User: Which surface of the target, a DUF5753 domain-containing protein from Thermomonosporaceae, does this nanobody cover?

Target: MPLGAEECLSELAFELESKGWMTLPQFDTSPKFLRVIDVRVPRIGQSVMLVAAPKVPSAEQVPWYKSATGVLFGPCTAPAKAAEAVHHLLAPWVSSALQARRDTHEPFQ

Starting nanobody: QVQLQESGGGLVQPGGSLRLSCTASESIDSFHSMGWYRQISGKERELVARIYRIDDYTDYSDSVKGRFTITRDNTKNTVYLQMNSLKRGDTAVYYCNAQRLTRGGLEDIWGQGTQVTVSS

Co-folded model of the target and the binder:
Amino acid sequence: MPLGAEECLSELAFELESKGWMTLPQFDTSPKFLRVIDVRVPRIGQSVMLVAAPKVPSAEQVPWYKSATGVLFGPCTAPAKAAEAVHHLLAPWVSSALQARRDTHEPFQ
Amino acid sequence: QVQLQESGGGLVQPGGSLRLSCTASESIDSFHSMGWYRQISGKERELVARIYRIDDYTDYSDSVKGRFTITRDNTKNTVYLQMNSLKRGDTAVYYCNAQRLTRGGLEDIWGQGTQVTVSS
């Protein structure tokens, strides 16, 4: 493979961190993965790994980014678009978690 | 060429404390994270604790949670591991690690290791 798993996940990490996400590379495991969190609510996050391309004619035949739960984020040759997809998945969960913290901490502020 | 220099290892009784230090030859703000690994005799090297540049977020192995604390001091280019309530099972060579995240991958930088021995 011209790009290995660490290279693909590192490209994604750069794009995610530019959007304000924190990344936690777990490259000593099999499969290698990237944990993506917001430091304000670190329990909310996504683990991203690589899989073989979908078996459809329109899919670029390189490894693809995928969540641990099965969501595909796109080919590893497009890490910026994959980062947008990860952001769109996570941002509502983080927003909900931040609101829940505020409601339990400051009931009248 | 980045170098990591560990110090603070030694012999201690069970229940005792040690503080390990790891000083980098360049600014530690350049690393994505720094951490400590250990190698218990006859076993593979394992993560003990890691501190990340962003917001000093920390991660610990389950075996040391609540007993060990990792901190960093950017003005001294140093990461510390405070080890409290030491057990005989903590006996190992402790290695400082720094990780630089590049677009081509994760670069690991290792120290030479420092021995910690917990014995009565």

Expert: It covers a helix bearing the target's S10, E11, F14 and E17, and a neighbouring, largely nonpolar stretch from M22 to F27. Numbering is sequential along each chain, with no antibody scheme. All structures and binding effects here are computed, not measured. Each round modifies the parent, the best design so far, and only a predicted improvement is carried forward.

User: Do the replacements Y52→G/L106→F loosen the binder's hold?

Expert: Yes, the predicted hold is reduced. The binder's Y52 in CDR2 lies against target M22 and L24, and its L106 in CDR3 against target P25 and F27. Glycine removes a ring while phenylalanine adds bulk. The variant has no reliable placement, so either could be responsible.

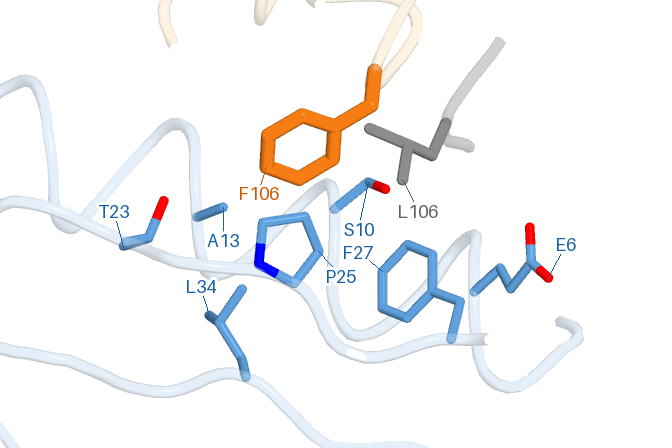
L106→F near target P25 and F27, with the old side chain gray, the new one orange and target residues blue. Dashes in these pictures mark polar contacts in a single prediction; a bond that most other predictions lack is treated as absent in the text.

User: Does Y57→D/R103→H bind more tightly than the parent?

Expert: No, far less tightly in the prediction, and its position is uncertain. Binder Y57 in CDR2 covers target M22, L24, I37 and P42, a greasy patch ill suited to aspartate. Binder R103 in CDR3 forms salt bridges with target E11 and E15, which the shorter, mostly neutral histidine probably cannot keep.

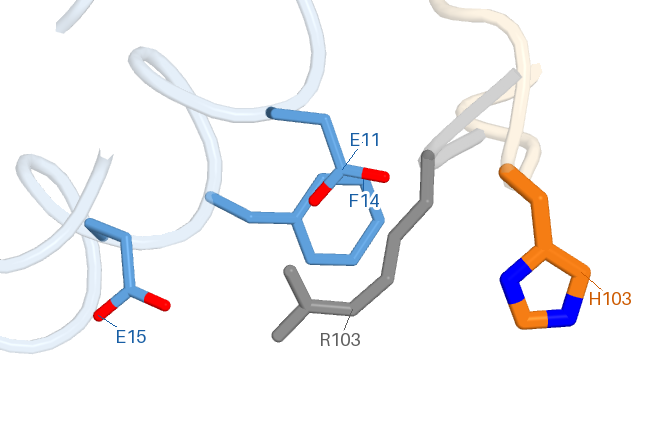
R103→H overlaid on the parent's pose, near target E11, F14 and E15.

User: How does G104→V/L106→K change binding?

Expert: It erodes predicted binding severely, leaving no dependable pose. Binder G104 only grazes target E7, but valine may restrict the loop. Lysine brings a charge to where leucine meets the target's nonpolar P25 and F27.

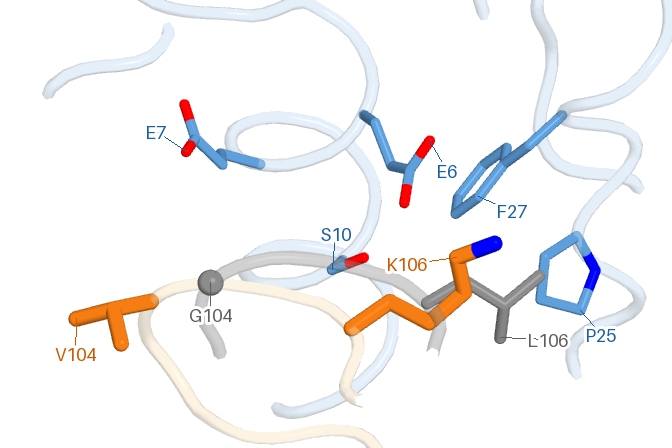
G104→V/L106→K near target E7, P25 and F27.

User: Does L101→V/L106→T strengthen binding?

Expert: No, predicted binding gets much weaker, and the new contacts are unclear. Binder L101 in CDR3 rests on target S10 and F14. Both replacements shorten a leucine, plausibly leaving gaps there and beside target P25 and F27.

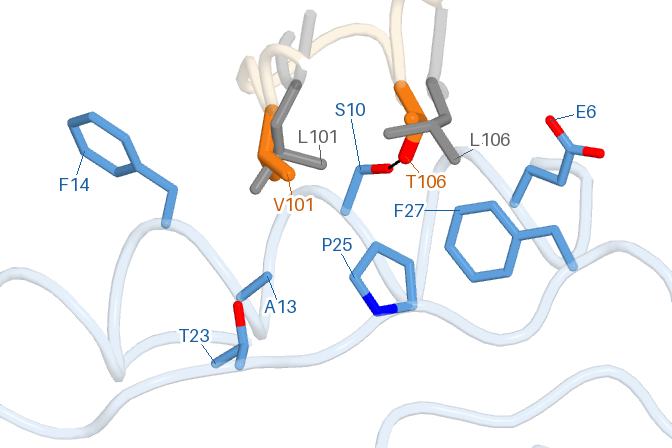
L101→V/L106→T near target S10, F14, P25 and F27.

User: Does L101→F/R103→L make the binder less effective?

Expert: Yes, it is predicted to be far less effective, with no settled pose. Leucine cannot pair with target E11 and E15 as arginine does, so the phenylalanine beside target F14 cannot be judged separately.

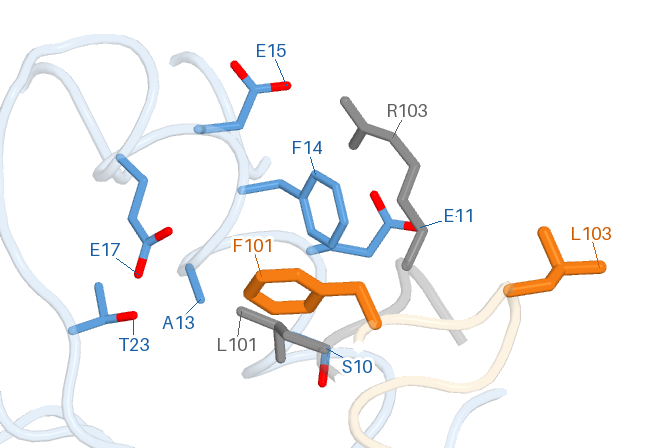
L101→F/R103→L overlaid on the parent's pose, near target S10, E11, F14 and E15.

User: Is T102→V/R103→P a gain or a loss?

Expert: A large predicted loss, without a trustworthy pose. Binder T102 only brushes target S10 and F14, and valine is similar in size. Proline seems the likelier cause, since it removes the charge facing the target's glutamates and constrains CDR3.

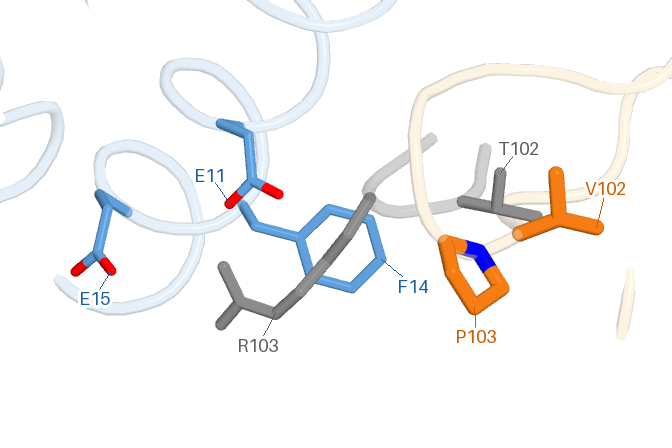
T102→V/R103→P overlaid on the parent's pose, near target E11, F14 and E15.

User: Does T102→N/R103→L reduce the hold?

Expert: Yes, the modelled hold is reduced and the placement unresolved. Asparagine keeps the binder's marginal position 102 polar, while leucine again gives up the salt bridges to target E11 and E15, a possible shared cause.

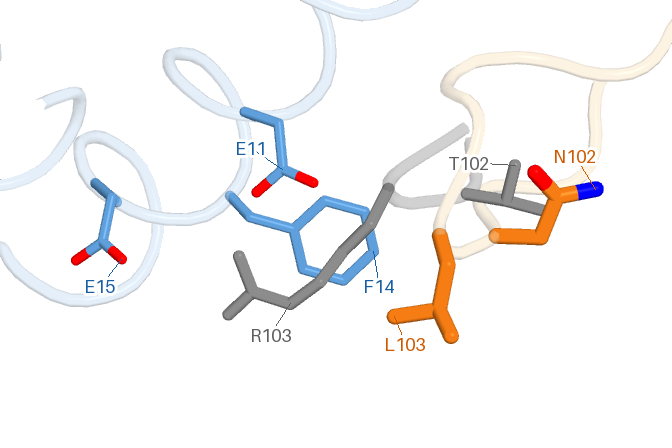
T102→N/R103→L overlaid on the parent's pose, near target E11, F14 and E15.

User: Does I54→N/L106→I bind more tightly?

Expert: No, about as tightly in the prediction, so the parent stays. Asparagine in CDR2 still touches target M22, and isoleucine preserves leucine's nonpolar contact with target P25 and F27. Binder R53 gains a salt bridge to target E17, while binder L101 loses target F14.

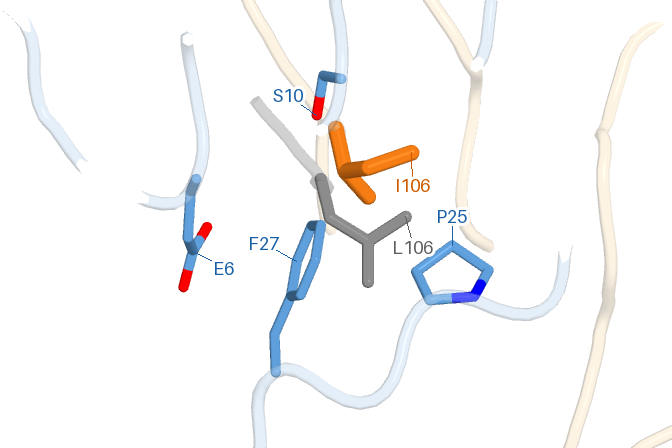
L106→I near target P25 and F27.

User: What does I54→L/R103→P do to binding?

Expert: It sharply erodes predicted binding, and no clear pose emerges. Leucine is a mild change beside target M22, so suspicion falls again on proline displacing the arginine that faces target E11 and E15.

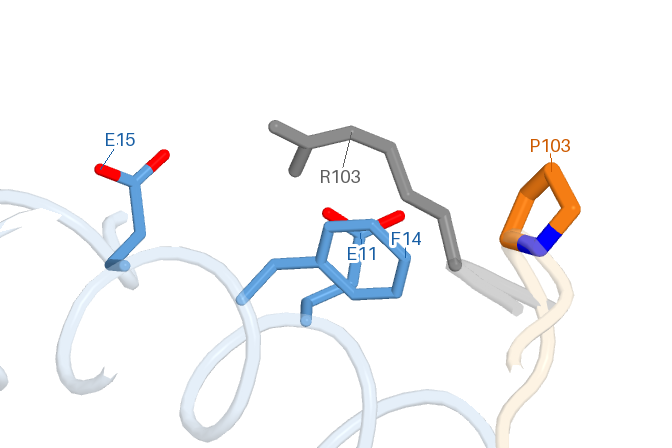
R103→P overlaid on the parent's pose, near target E11, F14 and E15.

User: Does I54→D/Y57→F strengthen binding?

Expert: No, computed binding gets much weaker, with the pose in doubt. Aspartate puts negative charge by the target's nonpolar M22 and acidic E17, which may be costly. Phenylalanine keeps the ring of binder Y57 but drops its hydroxyl, which could also matter.

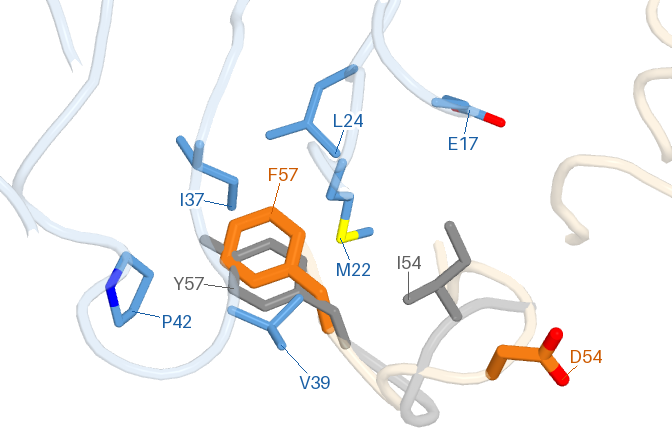
I54→D/Y57→F overlaid on the parent's pose, near target E17, M22, L24 and P42.

User: Does I54→V/L101→Y make the binder less effective?

Expert: No, it is predicted to be more effective and becomes the parent. Valine retains target M22. Tyrosine keeps target S10 and F14, reaches A13 and P25, and hydrogen-bonds to T23. Bridging helix and strand this way probably helps, though valine's share is unknown. Binder R53 also pairs with target E17, while binder H32 loses target P25 and binder R103 loses target E11.

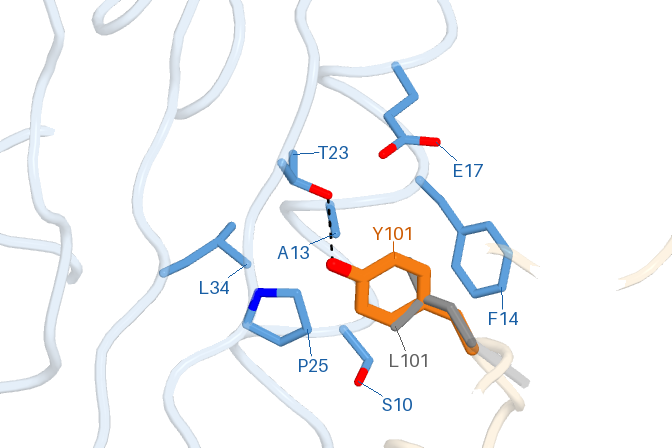
L101→Y near target S10, A13, F14, T23 and P25.

User: Is H32→R/Y52→F a gain or a loss?

Expert: A predicted gain, and both are carried forward. Binder H32 in CDR1 hydrogen-bonds to target E17 and the T23 backbone. Arginine keeps that backbone bond, adds another bond to T23, and forms a salt bridge with E17 as binder R53 loses its own. A positive charge plausibly suits this acidic spot. Phenylalanine keeps target M22 but not L24. Binder V54 now reaches target E17 and W21, and binder Y101 reaches E17 too.

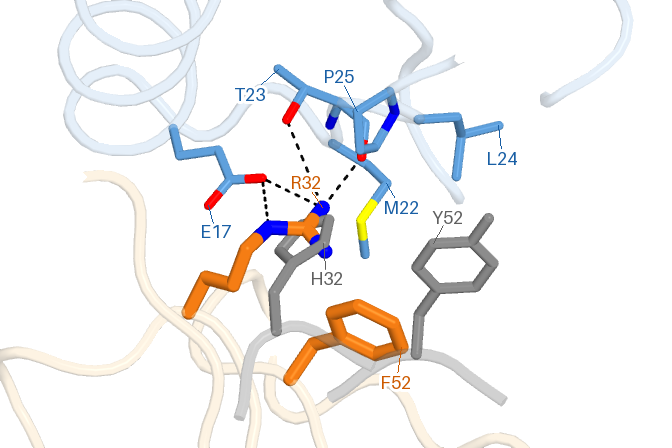
H32→R/Y52→F near target E17, M22, T23 and L24.

User: Does F52→W/Y57→R loosen the hold?

Expert: Yes, the predicted hold is greatly reduced, with no credible placement. In this parent, both binder rings touch target M22, and Y57 also meets target V39. Tryptophan may crowd that patch, and arginine brings charge to it.

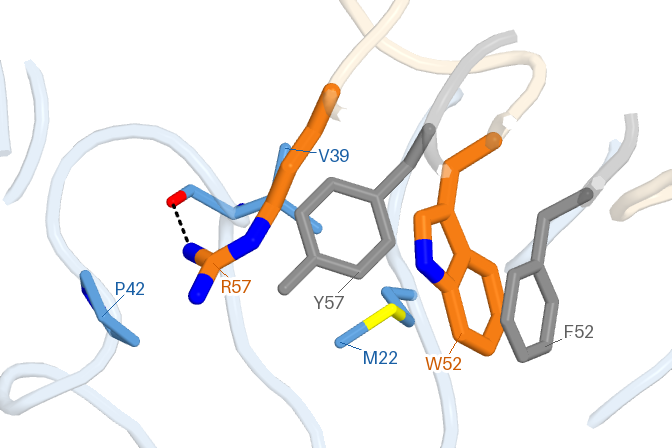
F52→W/Y57→R near target M22, V39 and P42.

User: Does Y101→F/L106→V bind more tightly?

Expert: No, far less tightly in the prediction. Lacking the hydroxyl, phenylalanine loses the hydrogen bond to target T23, and it also leaves F14. Valine keeps target F27 but loses the backbone hydrogen bond that binder L106 makes to target E6 in this parent. Binder D55 also loses target V39. Either replacement could carry the cost.

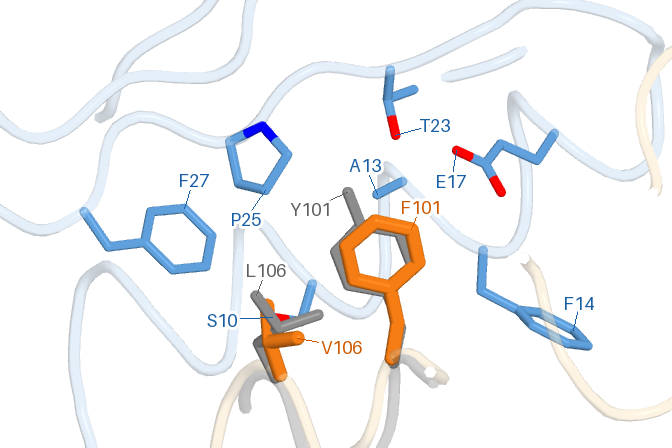
Y101→F/L106→V near target F14, T23, P25 and F27.

User: How does R53→K/R103→K change binding?

Expert: It boosts predicted binding, making this the parent. Binder R53 only skims target E17, and its lysine makes no lasting contact. Binder R103, paired with target E11 again in the previous parent, becomes a lysine that merely grazes E7 and E11. Both charges remain, but the contacts do not explain the gain.

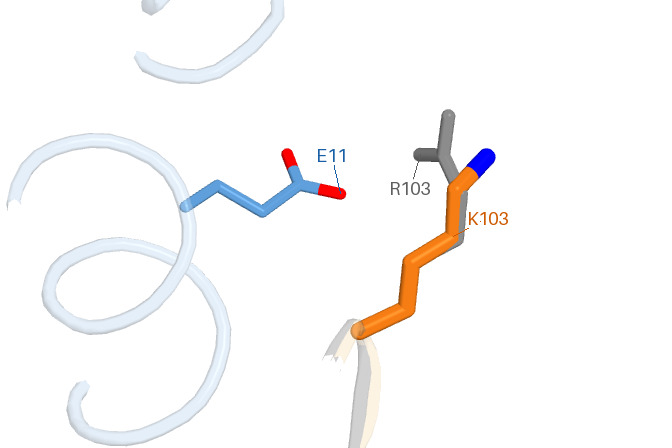
R103→K near target E11.

User: Does F52→Y/L106→I strengthen binding?

Expert: No, predicted binding gets much weaker. Tyrosine still touches target M22, and isoleucine target P25 and F27, but the backbone hydrogen bond to target E6 disappears. That may contribute, though it hardly explains so large a drop. Both residues appear together in the earlier, neutral I54→N/L106→I variant, so context seems to matter.

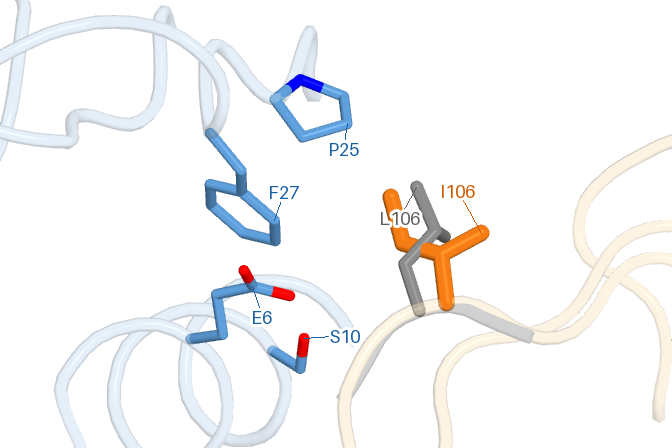
L106→I near target E6, P25 and F27.

User: Does F52→T/Y57→K make the binder less effective?

Expert: Yes, far less effective as modelled, with no firm pose. A small polar residue and a charged one replace the rings over target M22 and V39, probably leaving that patch poorly covered.

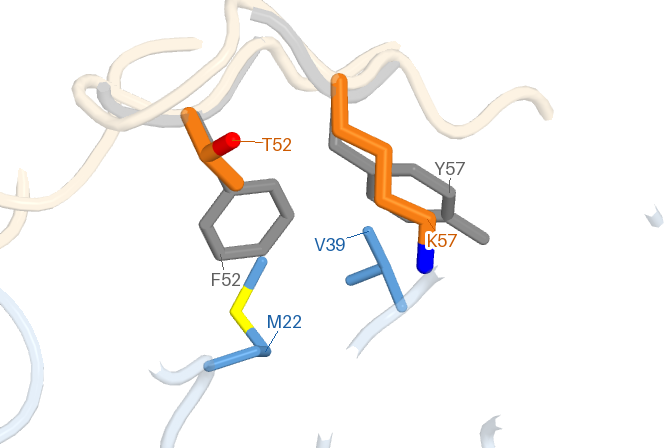
F52→T/Y57→K overlaid on the parent's pose, near target M22 and V39.

User: Which design is best overall?

Expert: The one carrying H32→R/Y52→F/R53→K/I54→V/L101→Y/R103→K. It is predicted to bind far better than the start, with a confidently modelled interface.

Final nanobody: QVQLQESGGGLVQPGGSLRLSCTASESIDSFRSMGWYRQISGKERELVARIFKVDDYTDYSDSVKGRFTITRDNTKNTVYLQMNSLKRGDTAVYYCNAQRYTKGGLEDIWGQGTQVTVSS

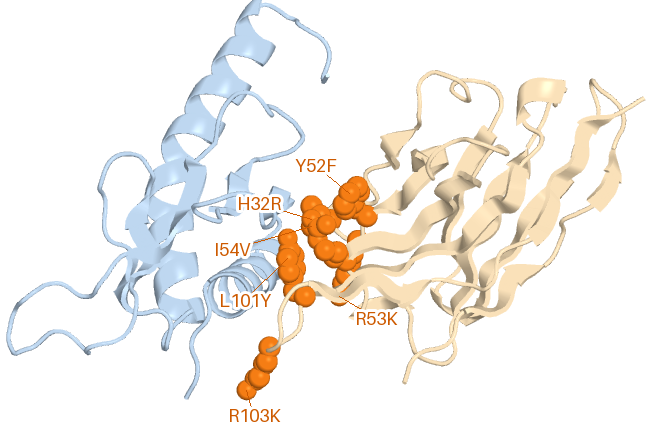
The final complex, with the target pale blue, the binder pale orange and the changed side chains as orange spheres.

User: What does this target want from a binder?

Expert: With the caveat that replacements always come in pairs, the predictions favor tyrosine at binder position 101, lying along the target helix and bonding to T23, and arginine at 32, pairing with target E17. They favor nonpolar cover for target W21, M22 and V39 from binder F52, V54 and Y57, with binder D55 also touching V39. Leucine suits binder position 106, against target P25 and F27, with its backbone bonded to target E6. Binder position 103 seems to prefer a positive charge, even without a stable salt bridge.

The predictions disfavor variants with charge at binder position 57 or 106, aspartate at 54, a tiny or oversized residue at 52, shortened side chains at 101 and 106, or histidine, leucine or proline at 103.